Substitutions in a minibinder against a bacterial truncated hemoglobin

The target, a group 1 truncated hemoglobin: MAEQTLYERLGGTYGIGGAVDVLVDRLFANVSVNANEGVHAHHGDPANAPGYKFLVTAWTIEATGGPKCYPGQDMTKAHDQLAITSDQFDAVAFEIAATLNFLGVPGPEHREFMEIIESYRSQVVQA

The starting design, a 64-residue minibinder: GLTEKEVNKELDKYPNTPLVITFKVIVRIAFPKYEKGLISEKELKNYLKAFKKRVEKFKKEYEQ

Predicted complex (target, then binder):
């Protein structure tokens, strides 16, 4: 009986925060992700990483069924001017999956989280 | 250098709403990395600076 939210199964705020800490550092270093000029402008300054970790952690907590804490723009508005392609979305999704594998996230939680990520493709990728 | 007590003193200036708790956790995850020398004192101070900036930005949104 899996009564727990994905948020709880990922280790709550500390578990998710730890995963995002690793993910954001990896995203900032990822050449394929940074190939988009708008994305590169945000990722090119390491001083931006802490703020990014704050927001991504809060977003992930909410998306996985945790407390309501995300103060940022919706996904469509956050990406509106970036002209993200499906290939660029794939590059980010690949890095997320690789990070989950690196951290040893069990198969069910890995699969469920990646399904959530995929569900946002249509909001992020411009037609 | 910065001690854990000093970092917690700065964080404790802000109430534990769900948003603020989330941001505090990120700073608290960074502190052991600083203690181990994996990030510099300057980098840790950037976390604290970003924390204050973000919490103050979203202060008007009340907790929850």
């Amino acid at each position: 009986m899996a009564e727990q939210t994905l948020y709880e199964r990922l280790g709550g705020t500390y578990g998710i925060g730890g995963a995002v800490d690793v993910l954001v550092d990896r995203l900032f270093a990822n050449v394929s992700v940074n190939a988009n000029e708008g994305v590169h402008a945000h990722h090119g300054d390491p001083a931006n990483a802490p703020g990014y970790k704050f927001l991504v952690t809060a977003w992930t907590i909410e998306a996985t069924g945790g407390p309501k804490c995300y103060p940022g723009q919706d996904m469509t508005k956050a990406h509106d001017q970036l002209a993200i392609t499906s290939d660029q979305f794939d590059a980010v999704a690949f890095e997320i999956a690789a990070t989950l594998n690196f951290l040893g996230v069990p198969g069910p939680e890995h699969r469920e989280f990646m399904e959530i990520i995929e569900s946002y493709r249509s909001q992020v990728v411009q037609a | 250098g910065l001690t854990e007590k000093e970092v917690n003193k700065e964080l404790d200036k802000y109430p534990n709403t769900p948003l603020v708790i989330t941001f505090k956790v990120i700073v608290r995850i960074a502190f052991p990395k600083y203690e181990k020398g994996l990030i510099s004192e300057k980098e840790l101070k950037n976390y604290l600076k970003a924390f204050k900036k973000r919490v103050e930005k979203f202060k008007k949104e009340y907790e929850q």

The site on the target is mostly helical. One stretch supplies Thr13, Tyr14, Gly17, Gly18 and the acidic Asp21 and Asp25. Another runs from Ala47 through Pro50, Gly51, Lys53, Phe54, Leu55, Thr57 and Ala58 to Ile61, and a loop adds Pro67, Cys69, Tyr70 and Pro71. The binder faces them with its second helix, including positions 19 to 33, and its third, including positions 47 to 61.

All structures here are modeled, so every effect on binding is a prediction rather than a measurement. Each round makes substitutions in the binder, starting from the best design so far, and is judged against that design.

Round 1 tries Phe23→Ile + Phe58→His. The binder's Phe23 rests on target Phe54, and its Phe58 on target Leu55 and Pro71. Predicted affinity after the pair is sharply reduced, and the model finds no reliable placement for the binder. Removing one ring and making the other polar may weaken the hydrophobic face, though neither change can be blamed alone. Both are dropped.

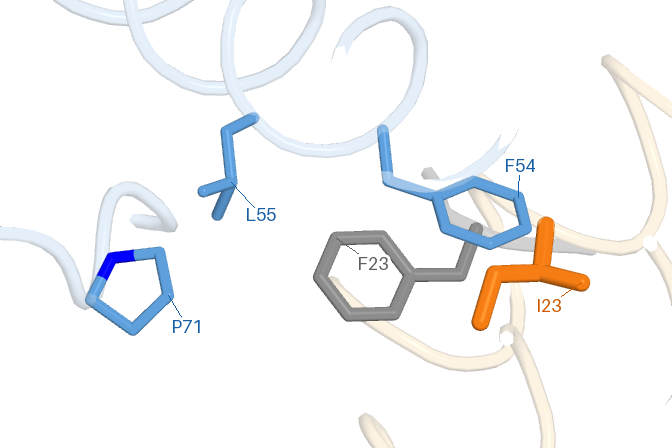
Phe23→Ile, with the variant laid onto the earlier pose, near target Phe54, Leu55 and Pro71; in all close-ups the old side chain is gray, the new one orange and target residues blue. These views use one predicted model apiece and draw its polar contacts as dashes; the discussion ignores those that don't recur across predictions.

Round 2 tries Tyr47→Arg in the third helix, where the tyrosine touches target Pro50 and hydrogen-bonds to target Lys53. The binder ends up binding worse in the prediction. Arginine forms a salt bridge with target Asp21 but gives up the tyrosine's contacts and brings a positive charge near Lys53. The new ion pair apparently does not cover those costs, and Tyr47 stays.

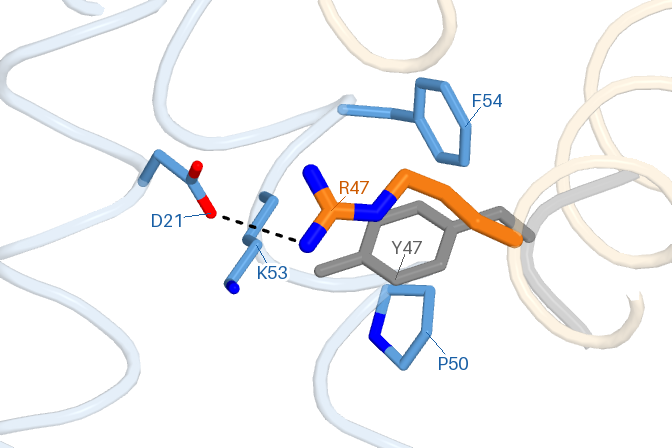
Tyr47→Arg with target Asp21, Pro50, Lys53 and Phe54.

Round 3 tries Phe23→Met + Phe51→Ile, replacing two rings that both lie against target Phe54. The pair is expected to impair binding severely. Met23 still reaches Phe54, but Ile51 has no lasting contact, and the binder's Ile26 loses target Gly17 and Thr57. The rings may help set how the second helix sits. The pair is discarded.

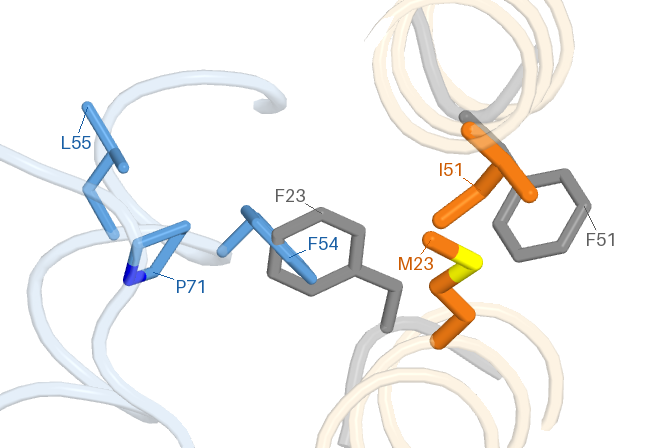
Phe23→Met + Phe51→Ile with target Phe54, Leu55 and Pro71.

Round 4 tries Arg54→Tyr in the third helix, where the arginine lies along target Gly51 and Phe54. With tyrosine in place, the modeled binder plausibly binds better. It keeps those contacts and adds target Leu55. A flat ring likely suits this nonpolar patch better than a flexible, charged chain, particularly where glycine leaves the helix surface open. Tyr54 is carried forward.

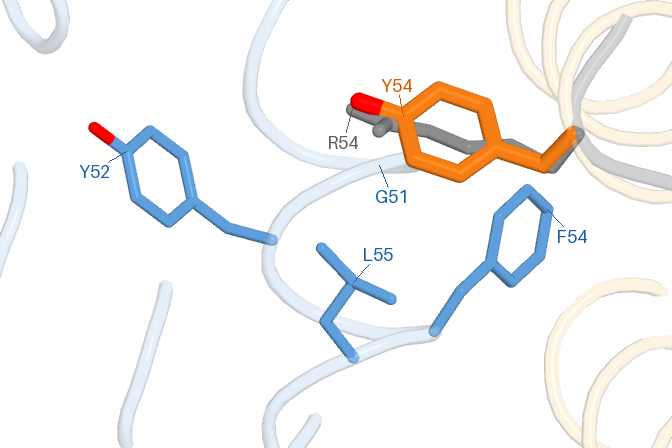
Arg54→Tyr with target Gly51, Tyr52, Phe54 and Leu55.

Round 5 tries Phe51→Asp + Phe58→Met. The first ring touches target Phe54, the second target Leu55 and Pro71. Carrying both substitutions, the binder is greatly impaired in predicted binding and has no dependable pose. A carboxylate in greasy surroundings is a plausible cause, since burying charge is costly, but losing the ring at 58 may matter too. Neither is kept.

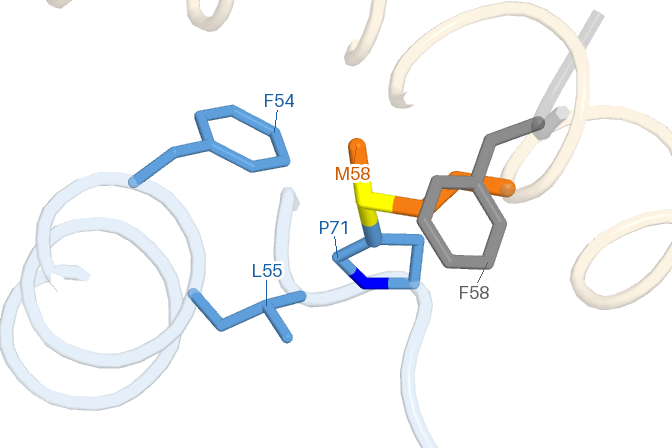
Phe58→Met with target Phe54, Leu55 and Pro71.

Round 6 tries Ala50→Leu, where the binder's methyl group meets target Phe54. Computed affinity falls steeply. Leucine contacts target Pro50 and Gly51 instead, while the binder's Ile26, Val27 and Ile29 lose target Gly17, Phe54 and Tyr14, respectively. The larger side chain seems to shift the whole binder, suggesting there is little spare room here. Ala50 stays.

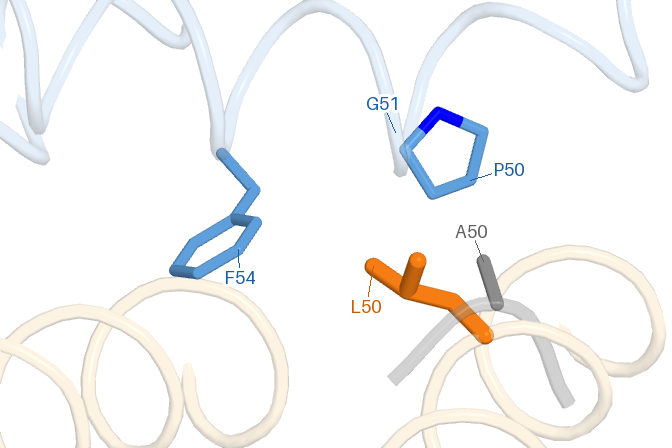
Ala50→Leu with target Pro50, Gly51 and Phe54.

Round 7 tries Leu19→Ala in the second helix, where leucine reaches Pro71 in the target's loop. The binder ends up with weaker predicted binding. Alanine touches target Cys69, and the binder's Phe23 picks up Pro71, but this probably buries less surface than leucine does. Leu19 is retained.

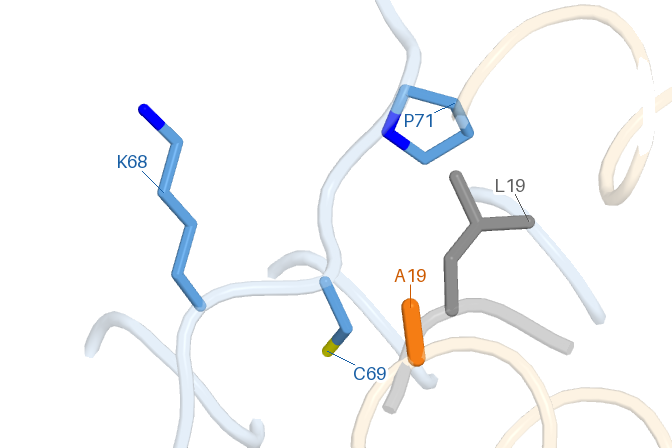
Leu19→Ala with target Lys68, Cys69 and Pro71.

Round 8 tries Ala50→Phe + Tyr54→Asp. The alanine meets target Phe54, and the tyrosine covers target Gly51, Phe54 and Leu55. Together they probably impair binding heavily, according to the model. Phe50 touches target Pro50, Gly51 and Phe54, while Asp54 makes no sustained contact. Crowding at 50 and an uncovered nonpolar patch at 54 could each contribute. Both are dropped.

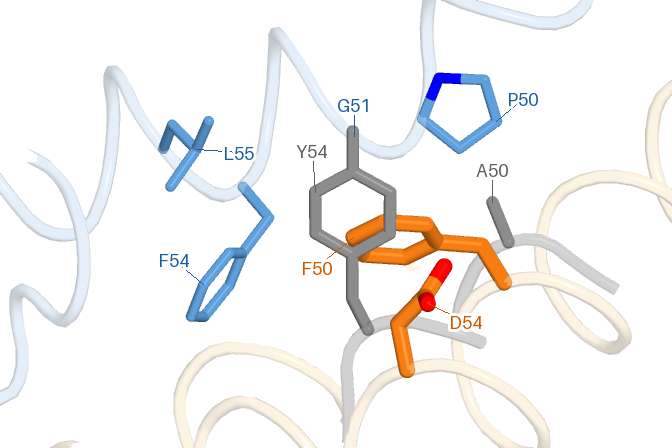
Ala50→Phe + Tyr54→Asp with target Pro50, Gly51, Phe54 and Leu55.

Round 9 tries Thr22→Gln + Tyr54→Leu. The threonine sits against target Thr57, Ala58 and Ile61, and the tyrosine over target Gly51, Phe54 and Leu55. With these in place, the binder is predicted to bind far worse, and its position on the target becomes uncertain. Glutamine may be too long and polar for its niche, and leucine may not replace a ring, but the effects cannot be separated. Neither is adopted.

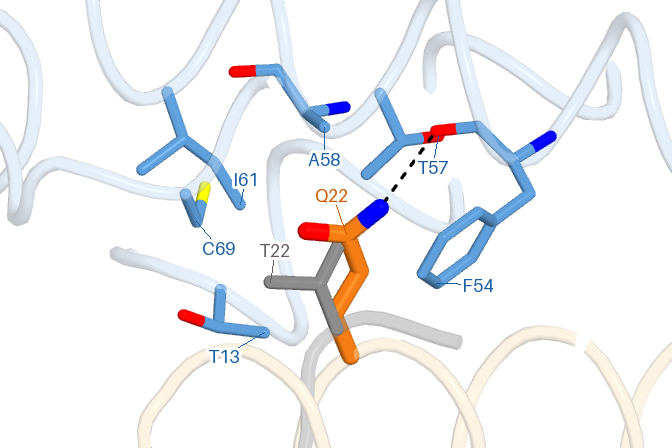
Thr22→Gln with target Thr13, Phe54, Thr57, Ala58, Ile61 and Cys69.

Round 10 tries Pro32→Ala + Glu61→Phe. The proline has no consistent contact with the target, and the glutamate, late in the third helix, touches target Pro71. Carrying the pair, the binder is improved in computed binding. Phe61 spreads across target Cys69, Tyr70 and Pro71, while Ala32 stays clear of the target. Wider nonpolar coverage of the loop is a likely reason, although removing a proline could also steady the second helix. Both are carried forward.

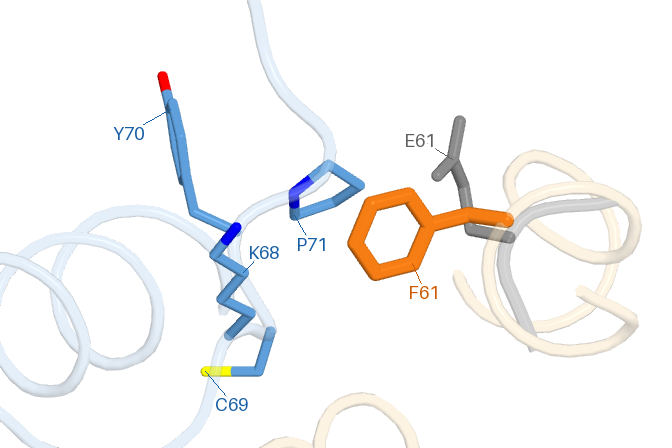
Glu61→Phe with target Lys68, Cys69, Tyr70 and Pro71.

Round 11 tries Tyr54→Thr + Phe61→Val. The tyrosine covers target Gly51, Phe54 and Leu55, and the phenylalanine target Cys69, Tyr70 and Pro71. Predicted affinity is much reduced. Thr54 reaches only target Phe54, Val61 loses the loop, and the binder's Ile26 slips off target Gly17 and Lys53. These short, beta-branched side chains probably lack the reach, and they also favor helices poorly. Both rings stay.

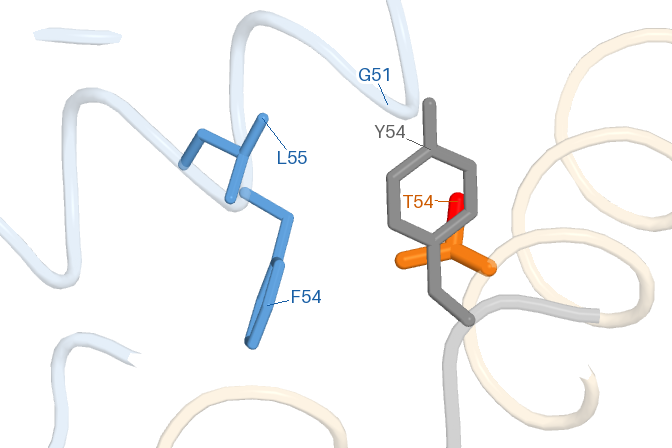
Tyr54→Thr with target Gly51, Phe54 and Leu55.

Round 12 tries Thr22→Val + Val55→Ser. The threonine contacts target Thr57, Ala58 and Ile61, whereas the binder's Val55 has no regular partner on the target. The binder ends up binding better in the model. Val22 keeps Thr57 and Ala58 but not Ile61, and Ser55 remains off the interface. The binder's Pro18 and Phe51 also lose their steady hold on target Pro67 and Phe54, so the contacts do not explain the gain. Swapping a hydroxyl for a methyl at 22 may make burial cheaper, but the credit belongs to the pair, which is carried forward.

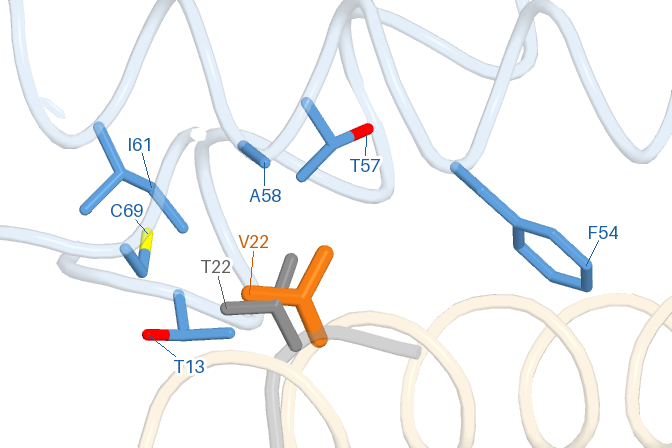
Thr22→Val with target Thr13, Phe54, Thr57, Ala58, Ile61 and Cys69.

Round 13 tries Phe23→Trp + Phe51→Tyr. Phe23 lies against target Phe54, which Phe51 now only grazes. The pair is expected to impair binding badly. Trp23 extends to target Pro50 and Gly51 as well as Phe54, and Tyr51 makes no stable contact. The binder's Val22 loses target Ala58, and its Ile26 loses target Gly17. Added bulk seems to displace the second helix, so aromatic character alone appears insufficient. Both are dropped.

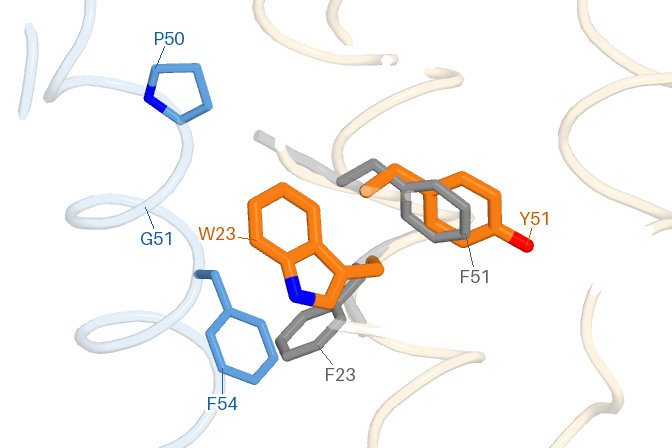
Phe23→Trp + Phe51→Tyr with target Pro50, Gly51 and Phe54.

Round 14 tries Phe61→Leu, replacing the ring that spans target Cys69, Tyr70 and Pro71. With leucine in place, the modeled binder plausibly binds worse. Only the Pro71 contact survives. Because this substitution comes alone, it supports the idea that the breadth of the ring matters here, beyond simply being hydrophobic. Phe61 stays.

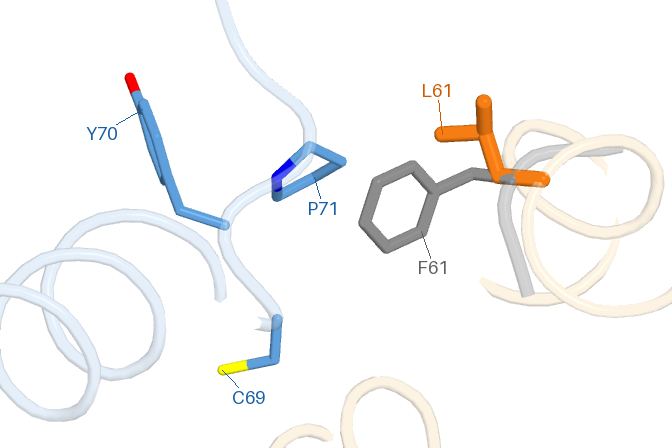
Phe61→Leu with target Cys69, Tyr70 and Pro71.

Round 15 tries Val22→Ile + Phe51→Met. The valine touches target Thr57 and Ala58, and the phenylalanine just brushes target Phe54. Carrying these, the binder is strongly impaired in predicted binding. Ile22 adds target Phe54 and Ile61, and Met51 meets target Pro50, but the binder's Ile26 loses target Gly17 and Thr57 and its Val27 loses target Phe54. Either substitution could be shifting the binder, with local gains coming at its neighbors' expense. The pair is discarded.

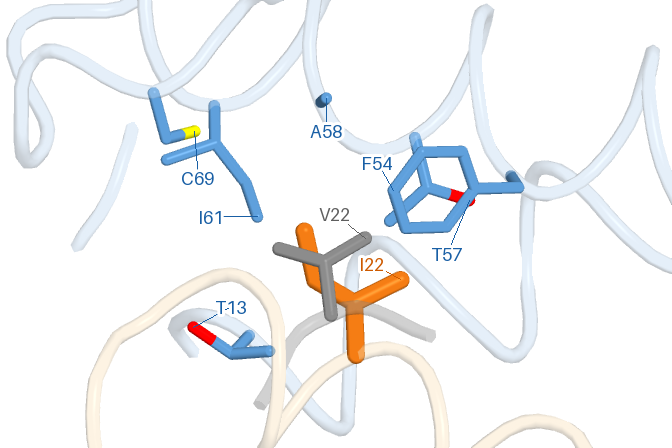
Val22→Ile with target Thr13, Phe54, Thr57, Ala58, Ile61 and Cys69.

Round 16 tries Ile21→Arg, where the isoleucine makes only glancing contact with target Thr13. Predicted affinity is essentially unchanged. Arginine hydrogen-bonds to Thr13, but at the rim of an interface such a bond competes with water and probably earns little. Ile21 is retained.

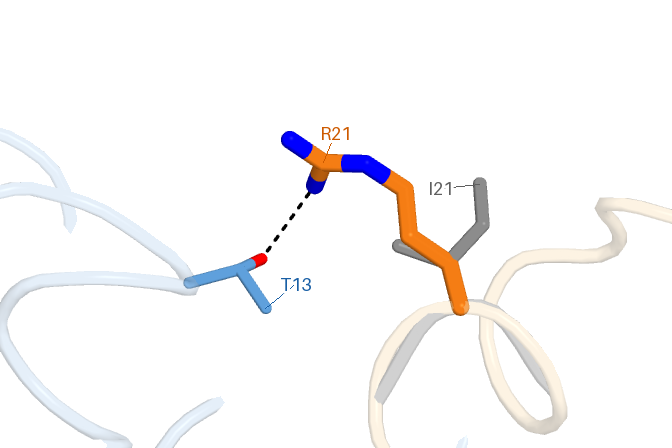
Ile21→Arg with target Thr13.

Round 17 tries Phe23→Met + Lys33→Ile. The phenylalanine rests on target Phe54, and the lysine forms salt bridges with target Asp21 and Asp25 while lying near target Lys53. The binder ends up binding far worse in the prediction, with no trustworthy pose. Isoleucine cannot pair with the aspartates, but Met23 also appears in round 3, so the loss cannot be assigned to the salt bridges alone. Neither is kept.

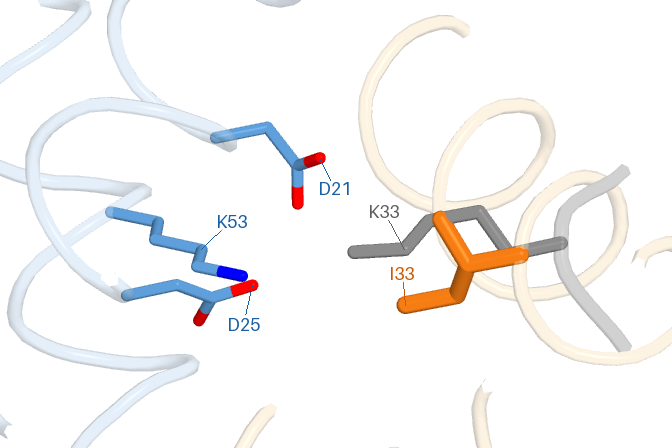
Lys33→Ile, with the variant laid onto the earlier pose, near target Asp21, Asp25 and Lys53.

The best design overall comes from round 12 and carries Thr22→Val + Pro32→Ala + Arg54→Tyr + Val55→Ser + Glu61→Phe. It is predicted to bind far better than the start, with a confidently modeled interface.

Its sequence: GLTEKEVNKELDKYPNTPLVIVFKVIVRIAFAKYEKGLISEKELKNYLKAFKKYSEKFKKFYEQ

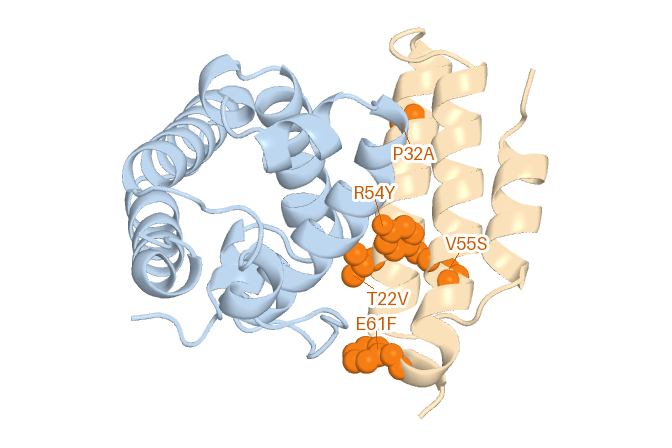
The final complex, with the target pale blue, the binder pale orange and side chains that differ from the start as orange spheres.

The predictions favor a closely fitted hydrophobic face centered on target Phe54, which the binder surrounds with Phe23, Ile26, Val27, Ala50 and Tyr54. Position 50 does best small, and tyrosine at 54 beats arginine, reaching target Leu55 as well. The target's loop favors broad nonpolar side chains, supplied by the binder's Leu19, Phe58 and Phe61. Compact Val22 fits against target Thr57 and Ala58, while the binder's Val25 and Ile29, never varied, cover target Tyr14. On the polar side, the models favor Tyr47 against target Pro50 and Lys53, and retain Lys33 opposite target Asp21 and Asp25.

The predictions argue against bulk at binder position 50, shortening 19, trading the ring at 61 for leucine, and putting arginine at 47. Every variant that replaces Phe23, Phe51 or Phe58 fares much worse, but always with a second substitution, so the case for each is indirect. A new contact is not enough in itself: the models repeatedly disfavor designs that gain one while pulling the binder's Ile26 away from target Gly17.